A tryptophan on a β-strand, in a site otherwise rich in serines and acidic side chains, marks the surface at issue here. The target is a cupin domain-containing protein from Oscillatoriaceae, possibly just one domain of it, and the binder is an antibody Fv. All structures and binding effects described here come from computation, not measurement.

Target sequence: MINESRINEIKNTWVKKGFKCEVSITPPGEYWSSDGHETDEVIIPLEGELELSLRGKTFRSTIGEEIVIPAGEPHTFKSVGKVASRVYWLYGYEHE

Starting antibody: VH: QVQLQESGPGLVKPSETLSLTCTVSGYSFSELARWNWIRQPFGKGLEWMGYINPLGDTNFNPSLKNRVTISRDTSKNQFSLKLSSVTAADTAVYYCARRSPTPPADYWGQGTTVTVSS VL: DIQMTQSPSSLSASVGDRVTITCRASQDIDKFLNWYQQKPGKAPKLLIYYADILLSGVPSRFSGSGSGTDYTFTISSLQPEDIATYFCQQWLEPQLTFGGGTKLEIK

Predicted complex (target, then binder):
Amino acid sequence: MINESRINEIKNTWVKKGFKCEVSITPPGEYWSSDGHETDEVIIPLEGELELSLRGKTFRSTIGEEIVIPAGEPHTFKSVGKVASRVYWLYGYEHE
Amino acid sequence: QVQLQESGPGLVKPSETLSLTCTVSGYSFSELARWNWIRQPFGKGLEWMGYINPLGDTNFNPSLKNRVTISRDTSKNQFSLKLSSVTAADTAVYYCARRSPTPPADYWGQGTTVTVSS
Amino acid sequence: DIQMTQSPSSLSASVGDRVTITCRASQDIDKFLNWYQQKPGKAPKLLIYYADILLSGVPSRFSGSGSGTDYTFTISSLQPEDIATYFCQQWLEPQLTFGGGTKLEIK
């Protein structure tokens, strides 16, 4: 679909900035949480429906949406549809 | 790189409480996580005991009949297992493990053997 | 909970042989299944993610396949270093369950 080219363009922009990109696959109904991360993170939904909570707000994702999670922000991630949720997960490169 | 290390007594008397701590170190690009305890009785398969998440929510294997408690000390980057009323059947290698929806990283500790004996 | 039935429980094969291990889930798990290798005295190591995705650094002789309730792990040409116990593990549900394991030995 046309969304794949646009999604790859967004992904590649962040990778050029030094972010690592991984694919996350989550079963329907799964709920995950985080205390926050040391760097900004970006989620780009690829398939399925997500419910995210961030800064006291809860919202549903849209396929191809660029969702930025600022460094240090607690957040939750729930797969709410009937199919598995797939996302690009982009996170800052760590120097050792 | 995330590293996990189990610690605690290797010998526990029947009817007492088994207590283990997992120390977490290193960097991670993702902190969506479940912090698990998984055990392996000698000569047997792996058994999931439960997890704790970053919000402090827990989920336990019902087959352990409410004998399991998992807690977290975020200031020390540690999470702990308590298993009450142990018997010889609880003799096993105990692993701590981090699971994440950000594949493909599973991180396991090296395991620690706990023997339940008089 | 989701029960995983793994077979065979043990297997002896020669170097170069094709090795196949199967797992059957008590319900459709929609490829939410991993394969682990466990060498003696070591923690399990993840080899195959989401039924058929080979992790980086894992030799290409390892593969996974399947859908629904039936899953297969294959070593295309057995090597001496592949002596281990292999486990499947479902992750469709938070209560993780493992197959009983297959102890693989070299003749």

Numbering runs sequentially along each chain, not by an antibody scheme. Each design is compared with the parent, the best design up to that point.

## Heavy-chain T102→I

In CDR-H3, heavy-chain T102 rests against the target's E22. What does the greasier T102→I do? Computed binding is essentially unchanged, so the parent stays. Isoleucine also reaches the target's W89 and Y91, but touching more surface brings no clear benefit.

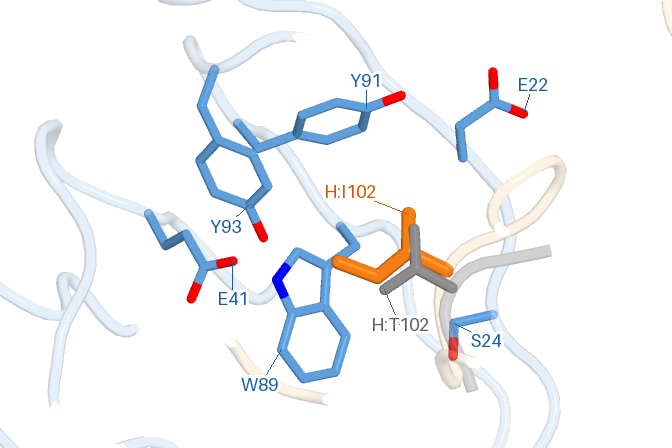
Heavy-chain T102→I near the target's E22, W89 and Y91, with the old side chain gray, the new one orange and target residues blue. Dashes in these pictures mark polar contacts in a single prediction; the text follows the consensus of the predictions, so the two can differ.

## Heavy-chain Y27→V

Heavy-chain Y27, in CDR-H1, lies against the target's loop residue E94. How does Y27→V fare? It is predicted to bind more weakly and is dropped. Valine holds no lasting contact, probably because it lacks the ring's reach.

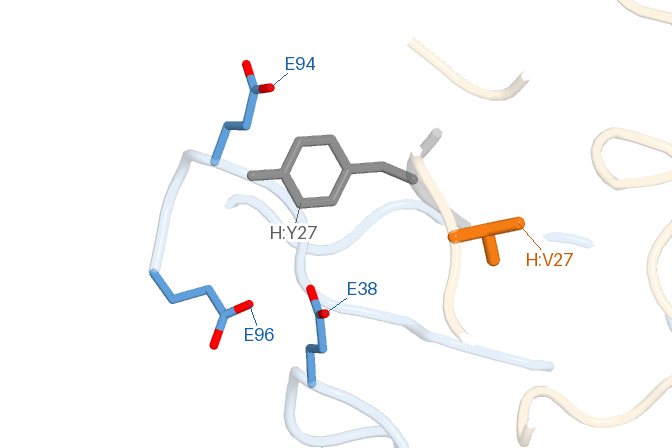
Heavy-chain Y27→V beside the target's E38, E94 and E96.

## Heavy-chain R34→L

Heavy-chain R34, in CDR-H1, forms a salt bridge with the target's E30, hydrogen-bonds to the Y31 backbone and leans on W32. What follows from R34→L? Computed binding falls sharply, and the parent stands. Leucine keeps only the W32 contact, suggesting that arginine's charged, hydrogen-bonding tip is what matters.

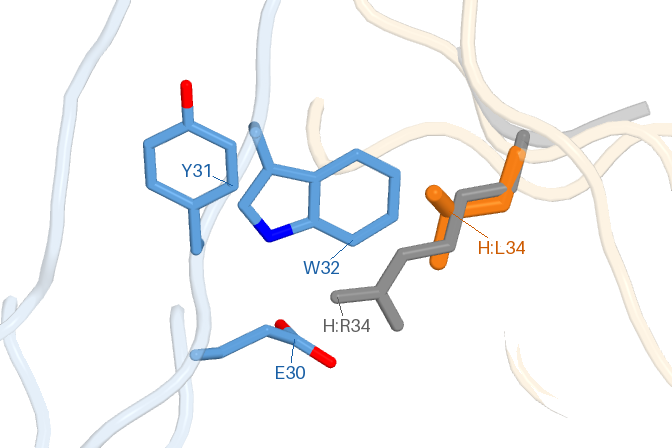
Heavy-chain R34→L with the target's E30, Y31 and W32.

## Heavy-chain R34→F + T102→I

Heavy-chain R34 grips the target's E30, Y31 and W32, while heavy-chain T102 meets E22. What about R34→F + T102→I? The pair is predicted to impair binding severely and is discarded.

The antibody shifts: phenylalanine only grazes the target's Y31, isoleucine meets S24 and W89, and heavy-chain R99 takes over the E30 salt bridge. Since T102→I alone is neutral, losing the arginine is the likelier cause.

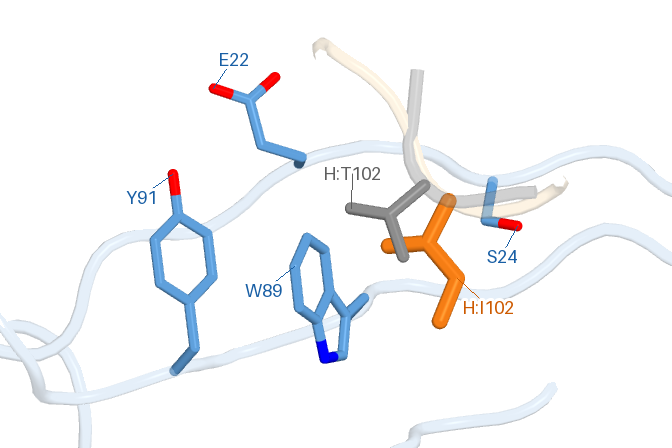
Heavy-chain T102→I with the target's E22, S24, W89 and Y91.

## Heavy-chain P54→T

In CDR-H2, heavy-chain P54 sits against the target's S33 and S34. Does P54→T change anything? Computed binding goes down, so proline stays. Threonine makes no consistent contact; the rigid ring may be what holds this loop against the strand.

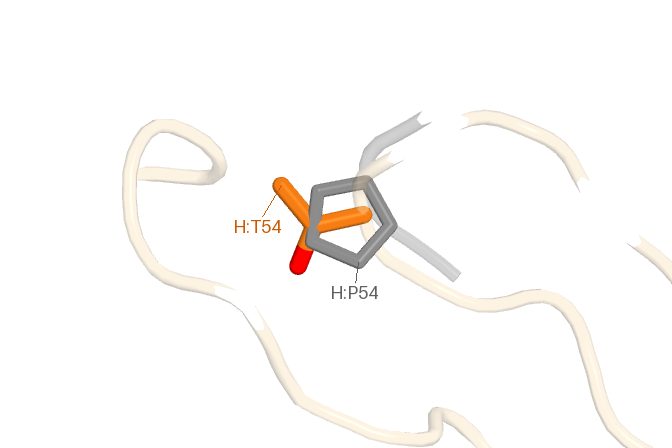
Heavy-chain P54→T, with the old binder laid onto the new pose and no target residue near enough to draw.

## Heavy-chain Y27→D

What if heavy-chain Y27, which touches the target's E94, takes a charge through Y27→D? This design is predicted to bind far more weakly and is set aside. No reliable binding arrangement emerges. Like valine, aspartate lacks the ring, and it may also be repelled by the target's nearby glutamates.

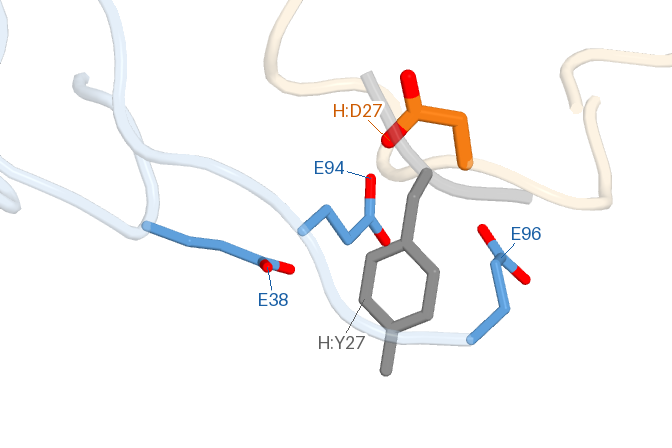
Heavy-chain Y27→D, laid onto the earlier design's pose, near the target's E38, E94 and E96.

## Heavy-chain P104→E

Heavy-chain P104, in CDR-H3, has no lasting contact with the target. What comes of P104→E? Computed binding goes up, and this design becomes the parent.

The glutamate lies against the target's E22, while heavy-chain T102 gains a hydrogen bond to E22 and touches S24. Two neighboring acids hardly explain a gain, so removing proline may let the loop settle better.

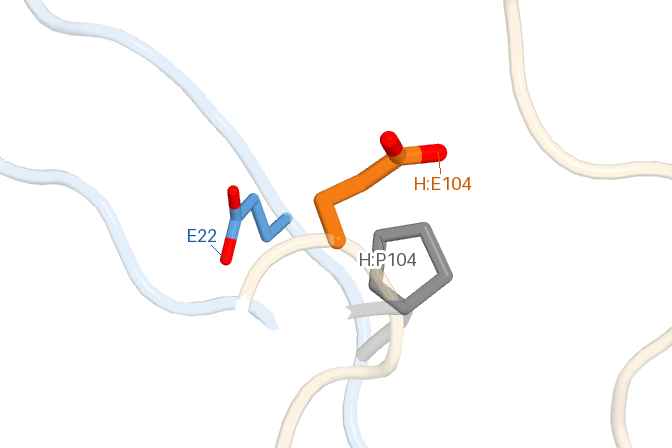
Heavy-chain P104→E beside the target's E22.

## Heavy-chain P101→I + light-chain W91→V

Heavy-chain P101 in CDR-H3 contacts the target's W32, and light-chain W91 in CDR-L3 covers I25 and P27. How do P101→I + W91→V fare together? Computed binding drops steeply, and neither is kept. The model finds no dependable placement for the antibody. Both replacements disturb nonpolar contacts, but their shares of the loss cannot be separated.

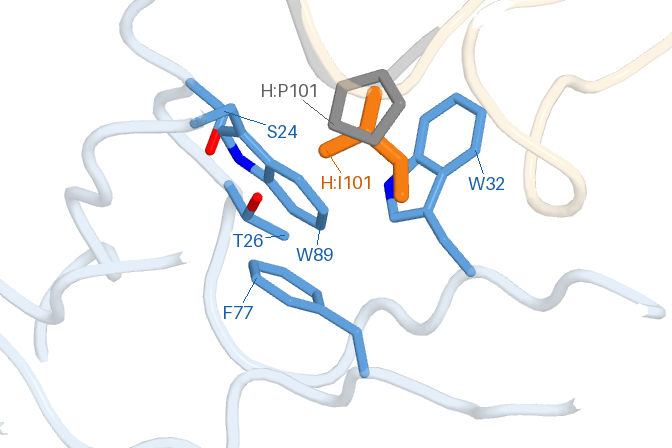
Heavy-chain P101→I, laid onto the earlier design's pose, with the target's S24, W32, F77 and W89.

## Light-chain P94→V

Light-chain P94, in CDR-L3, just brushes the target's E30. Does P94→V matter? Computed binding hardly moves, and the parent remains. Valine makes no regular contact, but there is apparently little to lose here.

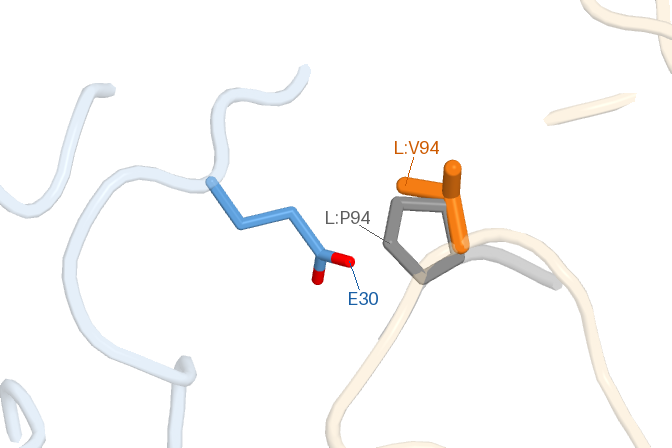
Light-chain P94→V near the target's E30.

## Heavy-chain E31→S + L32→E

In CDR-H1, heavy-chain E31 touches the target's H37, and heavy-chain L32 lies across W32, S33, S34 and W89. What happens with E31→S + L32→E? The design is predicted to bind more tightly, and both replacements carry forward.

Serine only skims the target's S33, S34 and H37. The new glutamate gives up W32, keeps leucine's other contacts and hydrogen-bonds to H75, despite the nearby negative charge of E41. Heavy-chain P101 also gains contact with the target's W89. The histidine bond plausibly helps, though neither replacement is tested alone.

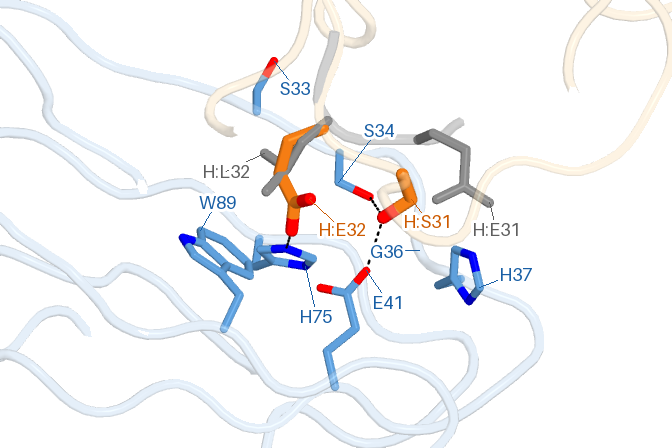
Heavy-chain E31→S + L32→E among the target's S33, S34, H37, E41, H75 and W89.

## Heavy-chain T102→D + light-chain Y50→W

Heavy-chain T102 now hydrogen-bonds to the target's E22 and touches W89, while light-chain Y50 in CDR-L2 rests on I25. What do T102→D + Y50→W bring? Predicted binding stays level, so neither is adopted.

Aspartate forms a salt bridge with the target's K20 and touches Y91, but it crowds the like-charged E22, so attraction and repulsion may cancel. Tryptophan rests on I25 as tyrosine does.

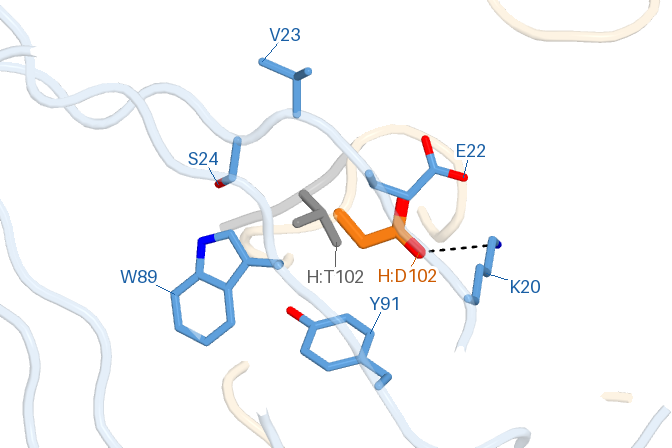
Heavy-chain T102→D with the target's K20, E22, W89 and Y91.

## Heavy-chain P101→L

Heavy-chain P101 nestles against the target's W32, F77 and W89. How does P101→L suit this aromatic cluster? It is predicted to impair binding, and proline stays.

Leucine touches the same rings and its backbone hydrogen-bonds to the target's S24, while light-chain P94 loses contact with E30. These contacts explain little; proline's hold on the loop's shape may be what is missing.

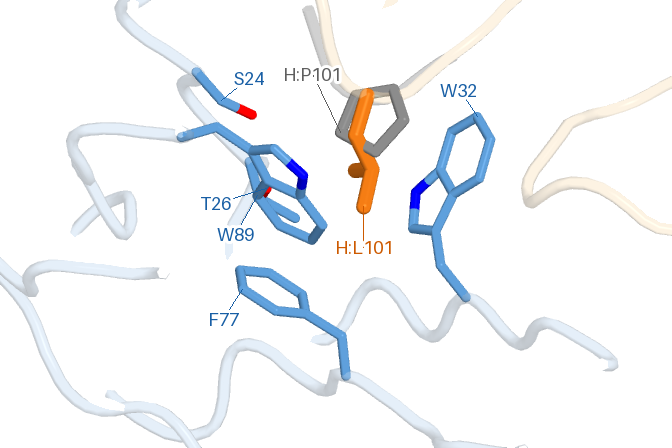
Heavy-chain P101→L against the target's S24, W32, F77 and W89.

## Heavy-chain P101→W

And what if heavy-chain P101, among the target's W32, F77 and W89, grows further through P101→W? Computed binding goes down, leaving the parent in place.

Tryptophan additionally reaches the target's I43 and V87 and hydrogen-bonds to S24 and T26. Every larger residue tried here appears in a design with weaker predicted binding, which suggests that a compact, rigid residue is worth more than extra contact.

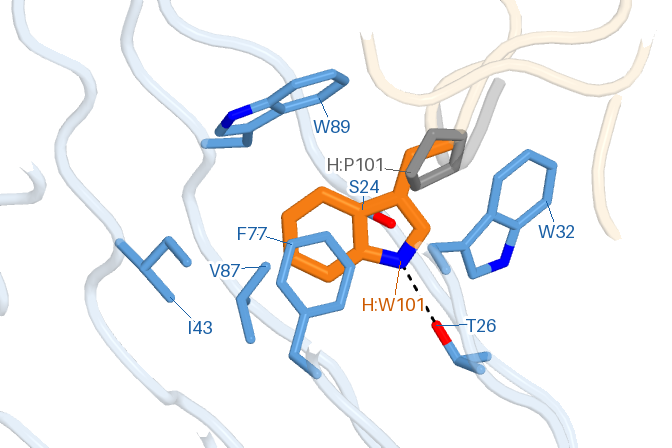
Heavy-chain P101→W among the target's S24, T26, W32, I43, F77, V87 and W89.

## Heavy-chain A33→S

Heavy-chain A33, in CDR-H1, grazes the target's W32 and S33. What does the hydroxyl of A33→S do? Computed binding is about the same, and alanine stays. Serine makes equally faint contact, and heavy-chain D57 loses its hydrogen bond to the target's Y31 without evident cost.

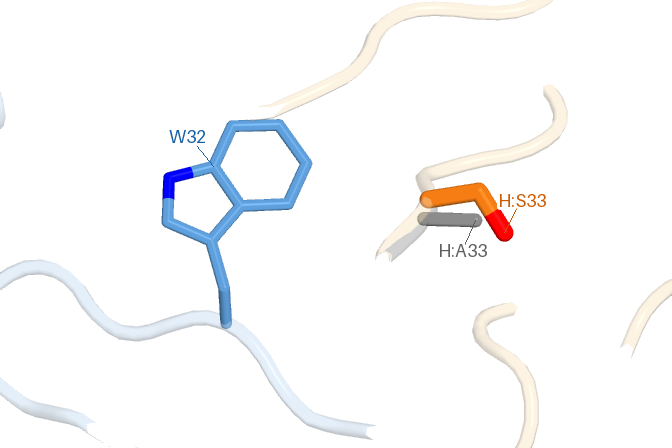
Heavy-chain A33→S beside the target's W32.

## Heavy-chain S30→M + R99→L

Heavy-chain S30 in CDR-H1 lightly meets the target's H37, and heavy-chain R99 in CDR-H3 brushes W32. How does S30→M + R99→L turn out? Predicted binding shows no real change, so the parent is retained. Methionine reaches the target's W89 and Y91 while leucine stays at the edge of W32, and the added nonpolar contact yields no net gain.

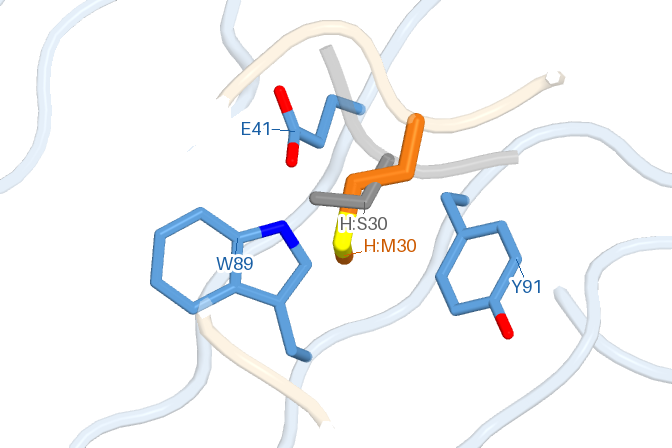
Heavy-chain S30→M with the target's E41, W89 and Y91.

## Heavy-chain S31→T

Heavy-chain S31 skims the target's S33, S34 and H37. Does the extra methyl of S31→T register? Computed binding holds steady, and serine stays. Threonine sits more firmly against H37, but either small polar residue seems to serve.

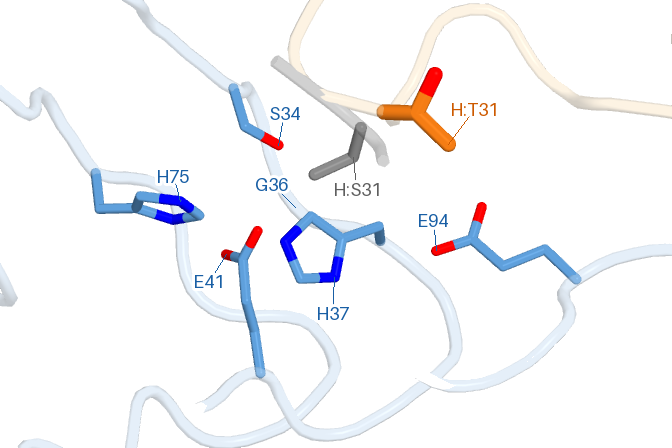
Heavy-chain S31→T near the target's S34, G36 and H37.

## Light-chain P94→N

In the present parent, light-chain P94 lies against the target's E30. What results from P94→N? The design is predicted to bind about as well and is not taken forward. Asparagine keeps the contact and adds a backbone hydrogen bond to E30. With valine also neutral, this position looks tolerant.

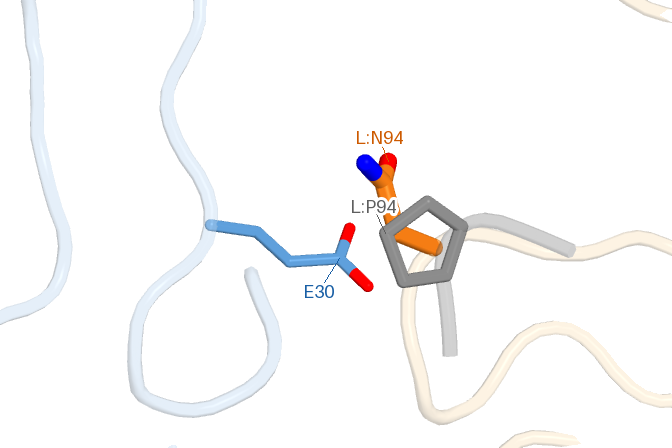
Light-chain P94→N beside the target's E30.

## Heavy-chain S28→G + A105→R

Heavy-chain S28 in CDR-H1 grazes the target's H37, and heavy-chain A105 in CDR-H3 scarcely reaches E22. What is the effect of S28→G + A105→R? The pair is predicted to improve binding, and both are kept.

Glycine makes no lasting contact, while arginine forms a salt bridge with the target's E41 and lies along Y91. A positive charge suits this acidic spot and may offset the nearby heavy-chain E32, although glycine could also contribute by changing its loop.

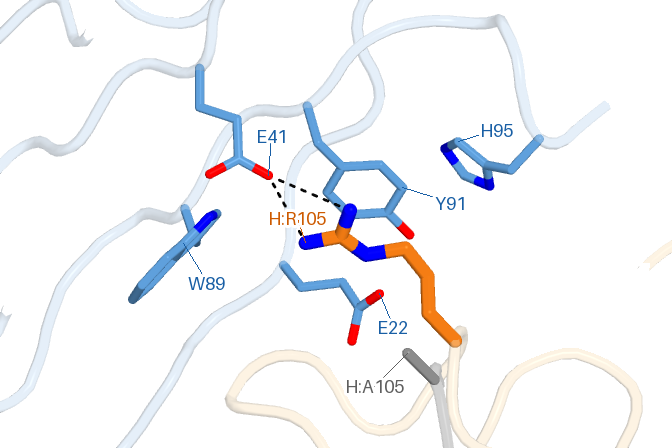
Heavy-chain A105→R with the target's E22, E41, W89 and Y91.

## What this target wants

The best design carries heavy-chain S28→G + E31→S + L32→E + P104→E + A105→R. It is predicted to bind far more tightly than the start, with a confidently modelled interface.

Final antibody: VH: QVQLQESGPGLVKPSETLSLTCTVSGYGFSSEARWNWIRQPFGKGLEWMGYINPLGDTNFNPSLKNRVTISRDTSKNQFSLKLSSVTAADTAVYYCARRSPTPERDYWGQGTTVTVSS VL: DIQMTQSPSSLSASVGDRVTITCRASQDIDKFLNWYQQKPGKAPKLLIYYADILLSGVPSRFSGSGSGTDYTFTISSLQPEDIATYFCQQWLEPQLTFGGGTKLEIK

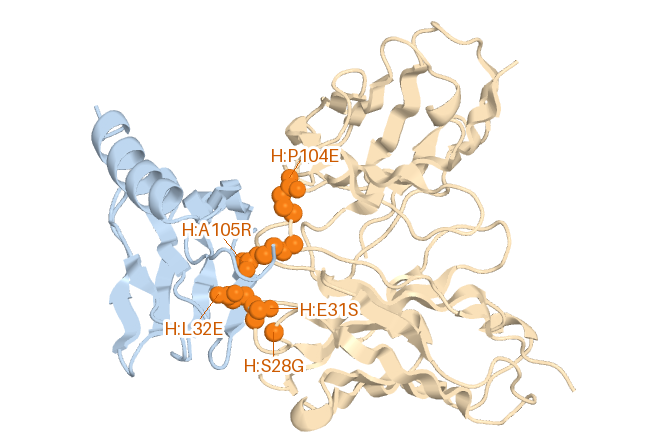
The whole final complex, with the target pale blue, the binder pale orange and side chains that differ from the start as orange spheres.

The predictions favor arginine at heavy-chain 34, pairing with the target's E30 and the Y31 backbone, and compact prolines at heavy-chain 101, against W32 and W89, and at heavy-chain 54, against S34. Light-chain aromatics F32, Y50 and W91 cover the target's stretch from I25 to P27, though none is tested alone.

Glutamate at heavy-chain 104 is favored over proline, perhaps for loop geometry. Glutamate at heavy-chain 32, bonding to the target's H37 and H75, and arginine at heavy-chain 105, pairing with E41, are each favored together with their companion replacements. Heavy-chain 33 and 102 and light-chain 94 tolerate the alternatives tried.

The predictions argue against nonpolar replacements for heavy-chain R34, added bulk at heavy-chain 101 and threonine at heavy-chain 54. They also disfavor small or acidic residues at heavy-chain 27, judging from the starting design. Across this site, they favor well-placed polar partners and suitable loop shapes over simply touching more surface.